Tuning a minibinder against a Chryseobacterium DUF6584 protein

The target is a DUF6584 family protein from Chryseobacterium, and the sequence used here may be just one domain of it. The binding site is built from helices and the loops between them, and it mixes charged, polar and hydrophobic surface.

Target sequence: MGTIFYRIEKDLKAGRKKKACDRLRNLINEFPDDLSLRDKLAQIYYDSGFKDEAGKFWILSEPQNFEMKEAIEMYRNSLSYSGNAILKDIVFRGDKTQLSEYAKNILKQLETDSFKKTKHIPDFKRKQREKGN

Starting binder, a 70-residue minibinder: NDDDDDDDLAYNADIREKAFELYILAEDAKGRDPRKFRKYIRQLEKAAQDPHISRRLKYQIYAHIAELLQ

This is the structural model for those sequences.
């Protein structure tokens, strides 16, 4: 974990944003419960002027400043505040029980809205590897 | 119906992500590789002209193109 963060910072200092983003996306896929990875990717999007996409990766994080608040609001607005669309877009694959209370409440709000409007709650939990039939 | 609207929103979000990737590729090529820069600008323009994205996203992509061309 420490070596990969060093490589990400090295890539960013060298102007290789795409490589840094690709590394972060791979880490998020591997460790979906670690919101700090999403926070780092969101900052790259925000610094690049893509506030909606920054909001996508900050949406489960309690806002610590106006930048985060603004980006999250822009993202939600861009998907018409649709819980179903947001859940389908963020594709959270992790274990919700490992999340902070804030993140759990956000997911619950999105799921509640999705069920109210569509009678479905998108489920992206990773498939169990064990096959018992 | 709400599911069709959400599929349109999902498509819009996919194009926004593609635009980000093209933007950072264009940013890296700017001043280094005029051929790649022009290629990525054209791809951004094509994304902006997609008939299925929102007007808001279209204008955002054009704003980014304008920044790159400064």
């Amino acid at each position: 974990m420490g070596t990969i963060f060093y490589r990400i910072e090295k890539d960013l200092k060298a102007g290789r944003k795409k490589k840094a983003c690709d590394r972060l996306r791979n880490l998020i896929n591997e460790f979906p419960d670690d919101l700090s990875l999403r926070d780092k990717l969101a900052q790259i999007y925000y610094d690049s002027g893509f506030k909606d996409e920054a909001g996508k990766f900050w949406i489960l994080s309690e806002p610590q400043n106006f930048e985060m608040k603004e980006a999250i609001e822009m993202y939600r607005n861009s998907l018409s505040y649709s819980g179903n669309a947001i859940l389908k877009d963020i594709v959270f694959r992790g274990d919700k029980t490992q999340l902070s209370e804030y993140a759990k409440n956000i997911l619950k709000q999105l799921e509640t809205d999705s069920f109210k409007k569509t009678k479905h709650i998108p489920d992206f939990k990773r498939k169990q590897r064990e096959k018992g039939n | 119906n709400d599911d069709d609207d959400d599929d349109d929103l999902a498509y819009n979000a996919d194009i926004r992500e593609k635009a980000f990737e093209l933007y950072i590729l264009a940013e890296d090529a700017k001043g280094r590789d005029p051929r790649k820069f022009r290629k990525y600008i054209r791809q951004l323009e094509k994304a902006a002209q997609d008939p299925h994205i929102s007007r808001r996203l279209k204008y955002q992509i054009y704003a980014h193109i304008a920044e790159l061309l400064q």

On the target, the basic R16, K17, K18 and R25 lie toward one side of a patch formed by C21, Y45 and F50. The acidic D52 and E53 follow, then a stretch holding L79, S82, N84 and A85. The binder meets this site with its first and third helices. Each step makes one or two substitutions in the incumbent, the best design so far. All structures here are computed, and every change in binding is a prediction rather than a measurement.

What happens with F20->L in the binder's first helix and Q60->R in its third? The pair underperforms in silico, and the starting design stays. Binder F20 had rested against the target's C21, Y45 and F50, while Q60 only grazed target D52. The variant cannot be placed on the target with confidence. Leucine may cover the patch less well than a ring, but the two substitutions cannot be judged separately.

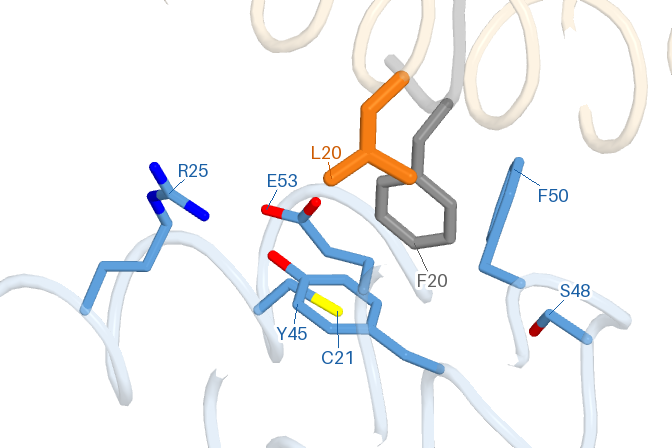
Binder F20->L, with the old side chain in gray, the new one in orange, and target residues including C21, Y45 and F50 in blue. Each close-up shows one of several predicted models, with close polar atoms joined by dashes; a bond that most other predictions lack is treated as absent in the text.

How does I24->V, in the binder's first helix, fare? Predicted affinity rises sharply, and V24 is carried forward. Both side chains lie against the target's K17 and K18, whose long carbon stems can serve as hydrophobic surface. Since the partners are unchanged, the contacts do not explain the gain, though a residue shorter by one carbon may fit more comfortably.

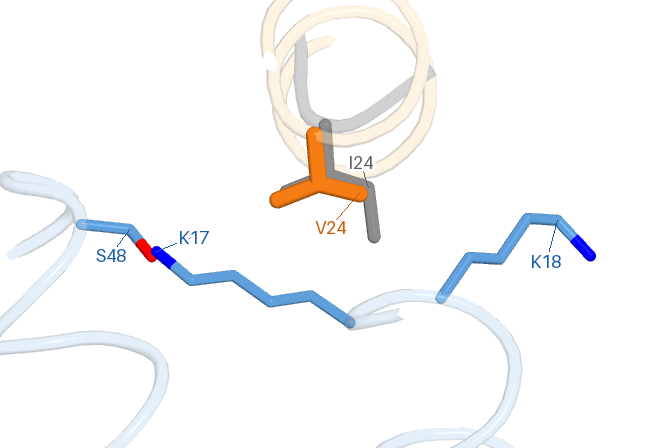
Binder I24->V beside target K17, K18 and S48.

Does N1->D, at the very start of the binder, make a difference? Predicted affinity holds about level, so N1 remains. The asparagine only brushed target K117, and the aspartate finds no lasting partner. A charge on a loose chain end probably has little chance to contribute.

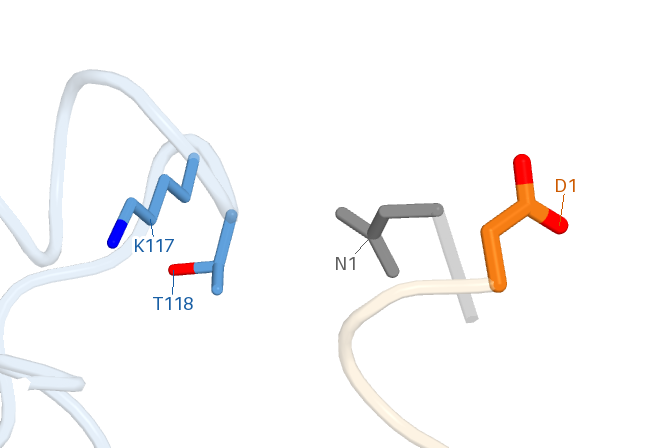
Binder N1->D near target K117 and T118.

What about F20->E with E27->Q, both in the binder's first helix? This variant underperforms badly in silico and is dropped. It yields no reliable model of the complex. One substitution puts a charge where a ring met the target's C21, Y45 and F50, and the other removes the acid that paired with target K17. Either could be costly.

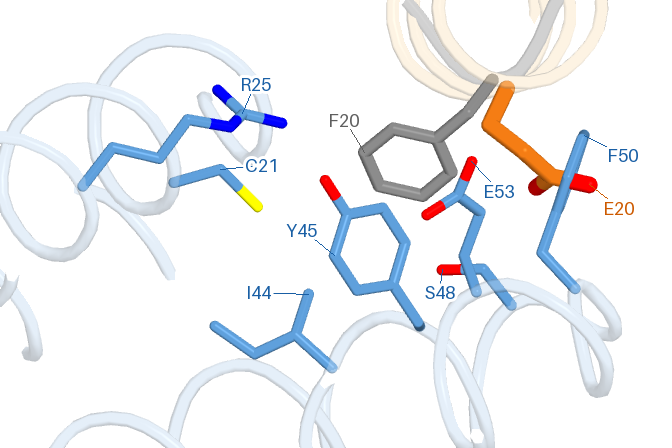
Binder F20->E, laid onto the earlier design's pose, among target C21, Y45 and F50.

What does E17->M do in the same helix? Predicted affinity is essentially unchanged, and the incumbent keeps E17. The glutamate forms a salt bridge with target R25 and a hydrogen bond with Y45, but it also sits near the like charge of target E53. Methionine instead nestles against Y45 and E53. Losing the polar bonds may be offset by added packing and relief from repulsion.

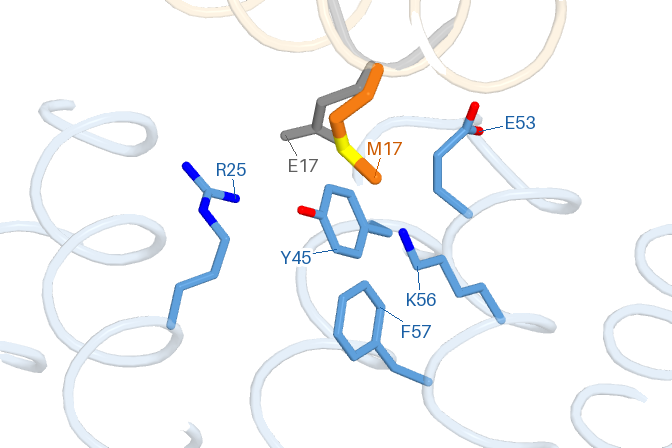
Binder E17->M with target R25, Y45 and E53.

What if two of the binder's first-helix acids grow longer, through D6->E and D28->E? The pair outperforms the incumbent in silico, and both are carried forward. E6 keeps the aspartate's hydrogen bonds to target S82 and N84 and its packing on A85, and adds a hydrogen bond to the A85 backbone. D28 hardly reached target A14 and G15, whereas E28 leans on target R16. Meanwhile, the binder's own R16 loses a hydrogen bond to target S78. Extra reach plausibly helps, though neither substitution can claim the gain alone.

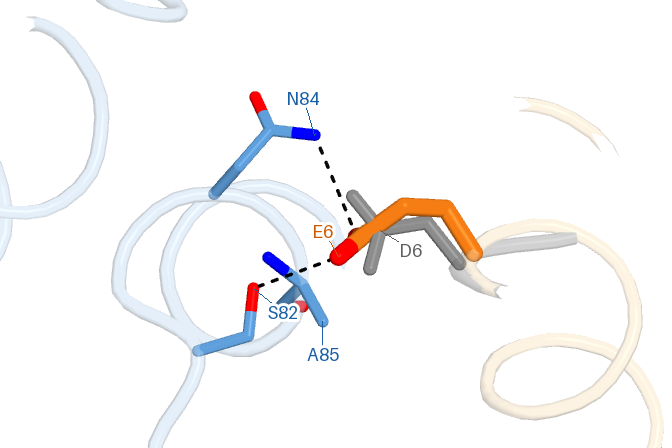
Binder D6->E next to target S82, N84 and A85.

How does the binder respond to R16->Q in its first helix? Predicted affinity falls steeply, and the arginine stays. It had lain along the target's D52 and E53, forming a salt bridge with D52. With glutamine, which is shorter and neutral, no dependable binding arrangement emerges. This acidic spot appears to need a long, positively charged partner.

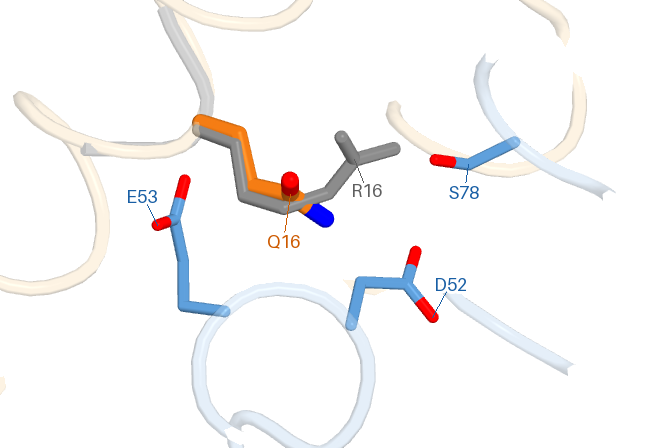
Binder R16->Q, laid onto the earlier design's pose, near target D52, E53 and S78.

What comes of a larger ring in the binder, F20->W? It underperforms in silico and is set aside. Tryptophan touches the same target residues as phenylalanine, C21, Y45 and F50, and binder R16 even regains its hydrogen bond to target S78. These contacts give no clear reason for the decline. The bigger ring may simply match the patch less closely.

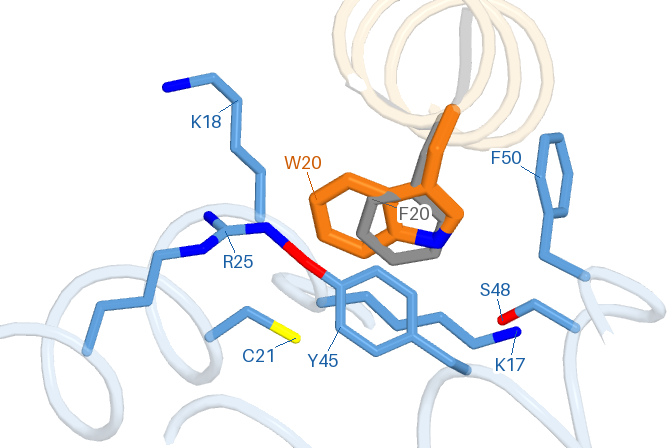
Binder F20->W against target C21, Y45 and F50.

Does D14->A, in the binder's first helix, shift anything? Predicted affinity stays about where it was, and D14 is retained. Neither residue makes a persistent contact with the target, which is probably why removing the charge matters so little.

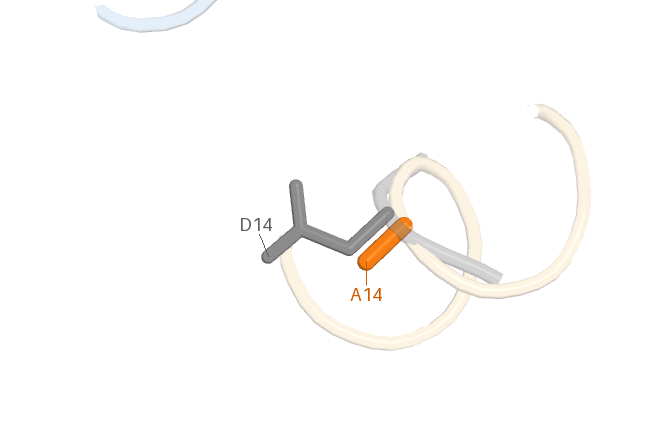
Binder D14->A, with no target residue close enough to be drawn.

What does the binder's E27->Q do on its own? Predicted affinity falls a long way, so E27 stays. The glutamate's salt bridge to target K17 gives way to a glancing touch. Glutamine has nearly the same size and shape, which points to the negative charge as the useful feature. This substitution could have been enough to sink the earlier pairing with F20->E.

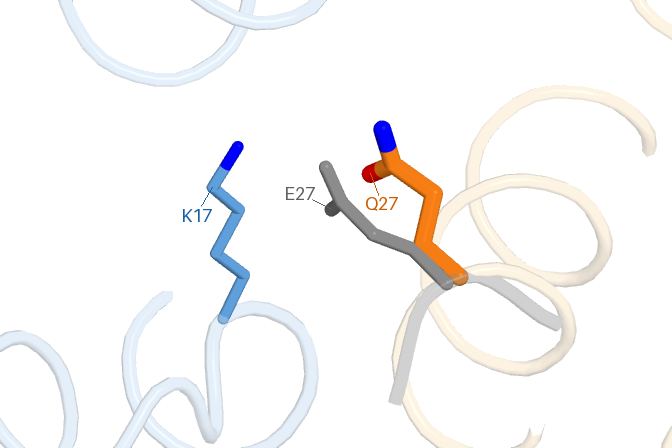
Binder E27->Q beside target K17.

And a charge reversal at the next binder position, E28->K? It underperforms by a wide margin in silico and is discarded. E28 had rested on target R16, while the lysine variant has no convincing placement on the target. A positive charge facing the target's R16, with K17 and K18 close by, is likely to be repelled.

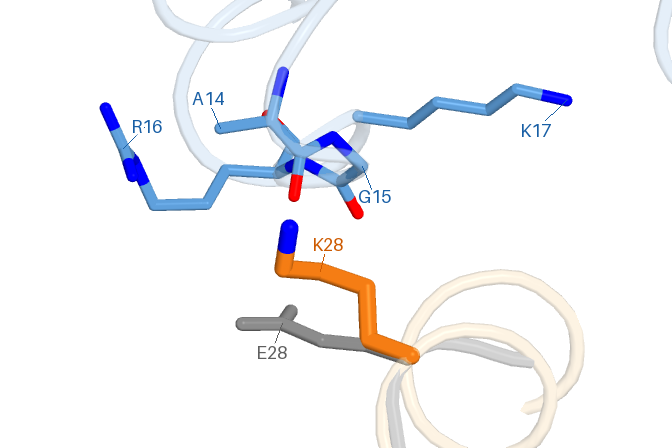
Binder E28->K, laid onto the earlier design's pose, near target A14, G15, R16 and K17.

How do the shorter binder side chains of E6->D and E28->S fare together? Predicted affinity falls heavily, and both glutamates stay. They had reached target S82, N84 and A85 at one end of the helix and target R16 at the other. Without them, the modelled complex becomes uncertain. An earlier incumbent managed with D6, so suspicion leans toward the serine, which is neither long nor acidic, but this step does not isolate it.

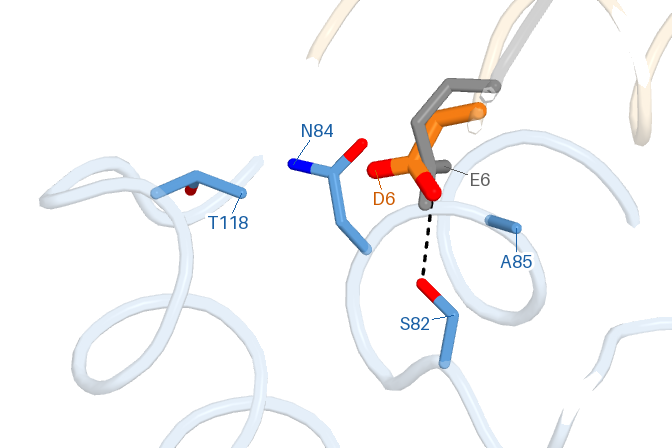
Binder E6->D near target S82, N84 and A85.

What happens when the binder takes the polar substitution V24->Q? The design underperforms markedly in silico, leaving valine in place. Glutamine still lies against target K17 and K18, but farther along the helix, binder E6 loses its packing on target A85. A longer, polar side chain may suit the lysine stems poorly and nudge the whole helix.

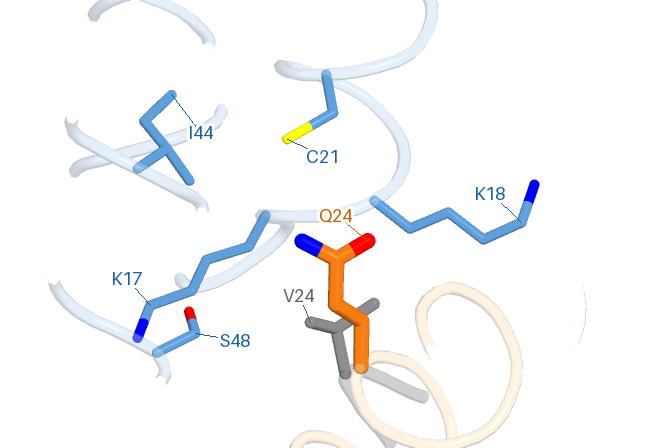
Binder V24->Q among target K17, K18, C21 and S48.

What about a flexible hydrophobic residue in the binder, F20->M? Predicted affinity falls far below the incumbent's, and F20 is kept. The ring's seat on target C21, Y45 and F50 is replaced by a complex too uncertain to interpret. Hydrophobicity alone seems insufficient. Among the residues tried here, only the aromatic ones give a confident model, and phenylalanine does better than tryptophan.

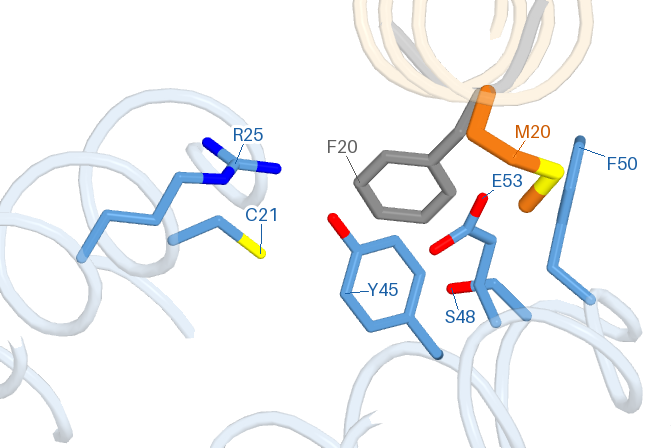
Binder F20->M, laid onto the earlier design's pose, with target C21, Y45 and F50.

What does V24->I, the binder's original residue, do in this newer background? It underperforms strongly in silico, so V24 remains. Isoleucine again meets target K17 and K18. Binder E21 gains a salt bridge to target R25 and binder E28 a hydrogen bond to the target K17 backbone, yet E6 loses its packing on target A85, just as it did with glutamine. Both larger residues may shift the helix, and added bonds do not guarantee a better prediction.

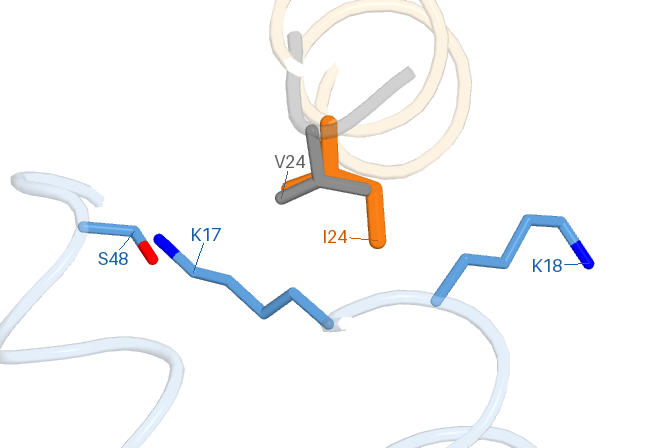
Binder V24->I beside target K17, K18 and S48.

How does the binder fare with E21->Q and E28->Y in its first helix? Predicted affinity falls substantially, and neither is adopted. E21 had lain against target K18, close to the like charge of D22, and E28 against target R16. The variant has no trustworthy bound arrangement. Removing two acids from a largely basic region may outweigh any relief near D22, though the blame cannot be divided.

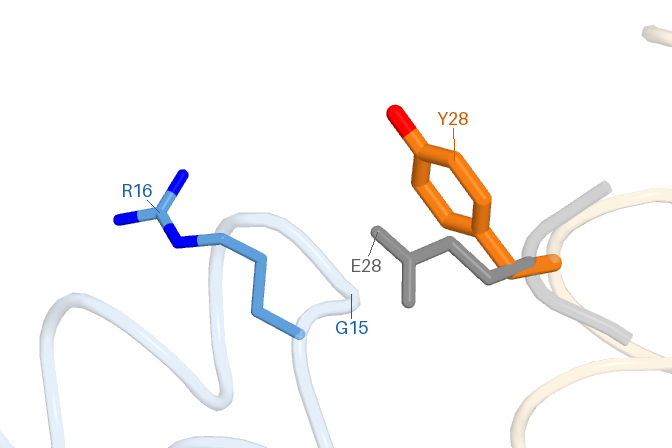
Binder E28->Y near target G15 and R16.

What is the effect of L9->S, early in the binder's first helix? It underperforms severely in silico, and the leucine stays. L9 had packed against target L79, which serine scarcely reaches. Binder E6 also loses its hydrogen bond to target S82 and its packing on A85, and a salt bridge gained between binder E21 and target R25 does not compensate. The leucine pairing probably steadies this end of the helix.

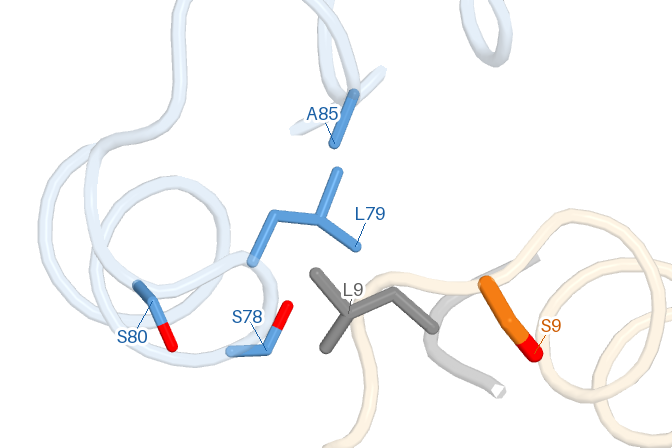
Binder L9->S with target S78, L79, S80 and A85.

What does Q60->M do in the binder's third helix? Predicted affinity rises greatly, and the variant becomes the incumbent. Glutamine, which by this point hydrogen bonds to target D52, is replaced by a methionine that settles against target F50. Binder H64 also gains a hydrogen bond to the backbone of target S48. Covering an aromatic ring is plausibly worth more than an exposed polar bond that competes with water.

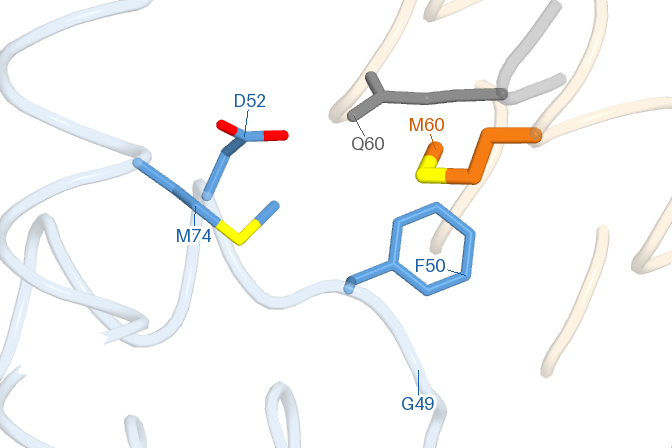
Binder Q60->M near target G49, F50, D52 and M74.

This is the best design of the run. It carries D6->E, I24->V, D28->E and Q60->M, far outperforms the starting binder in silico, and has a confidently predicted interface.

Final binder sequence: NDDDDEDDLAYNADIREKAFELYVLAEEAKGRDPRKFRKYIRQLEKAAQDPHISRRLKYMIYAHIAELLQ

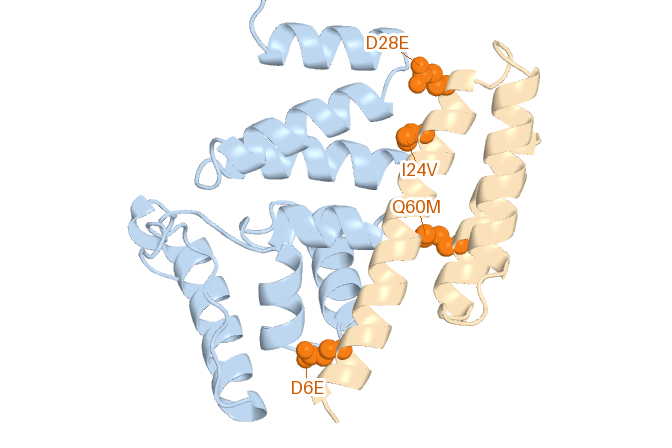
The whole final complex, with the target in pale blue, the binder in pale orange, and side chains that differ from the start as orange spheres.

For this target, the predictions favor a hydrophobic center with well-matched charges around it. At the center, binder F20 covers target C21, Y45, S48 and F50, while M60 joins A19, Y23 and H64 around target F50. Binder position 24 does best with a compact valine against the stems of target K17 and K18, and position 9 with leucine against target L79.

Around that center, the models prefer arginine at binder position 16 for target D52 and E53, and glutamate at 27 for target K17. Glutamates at binder positions 6 and 28 are favored as a pair, reaching the target's S82, N84 and A85 and its R16, respectively. Binder positions 1, 14 and 17 tolerate the substitutions tried. The changes to avoid, by these predictions, are replacing the binder's F20, enlarging V24, trading L9 for a small polar residue, neutralizing its R16 or E27, and placing a positive charge at 28.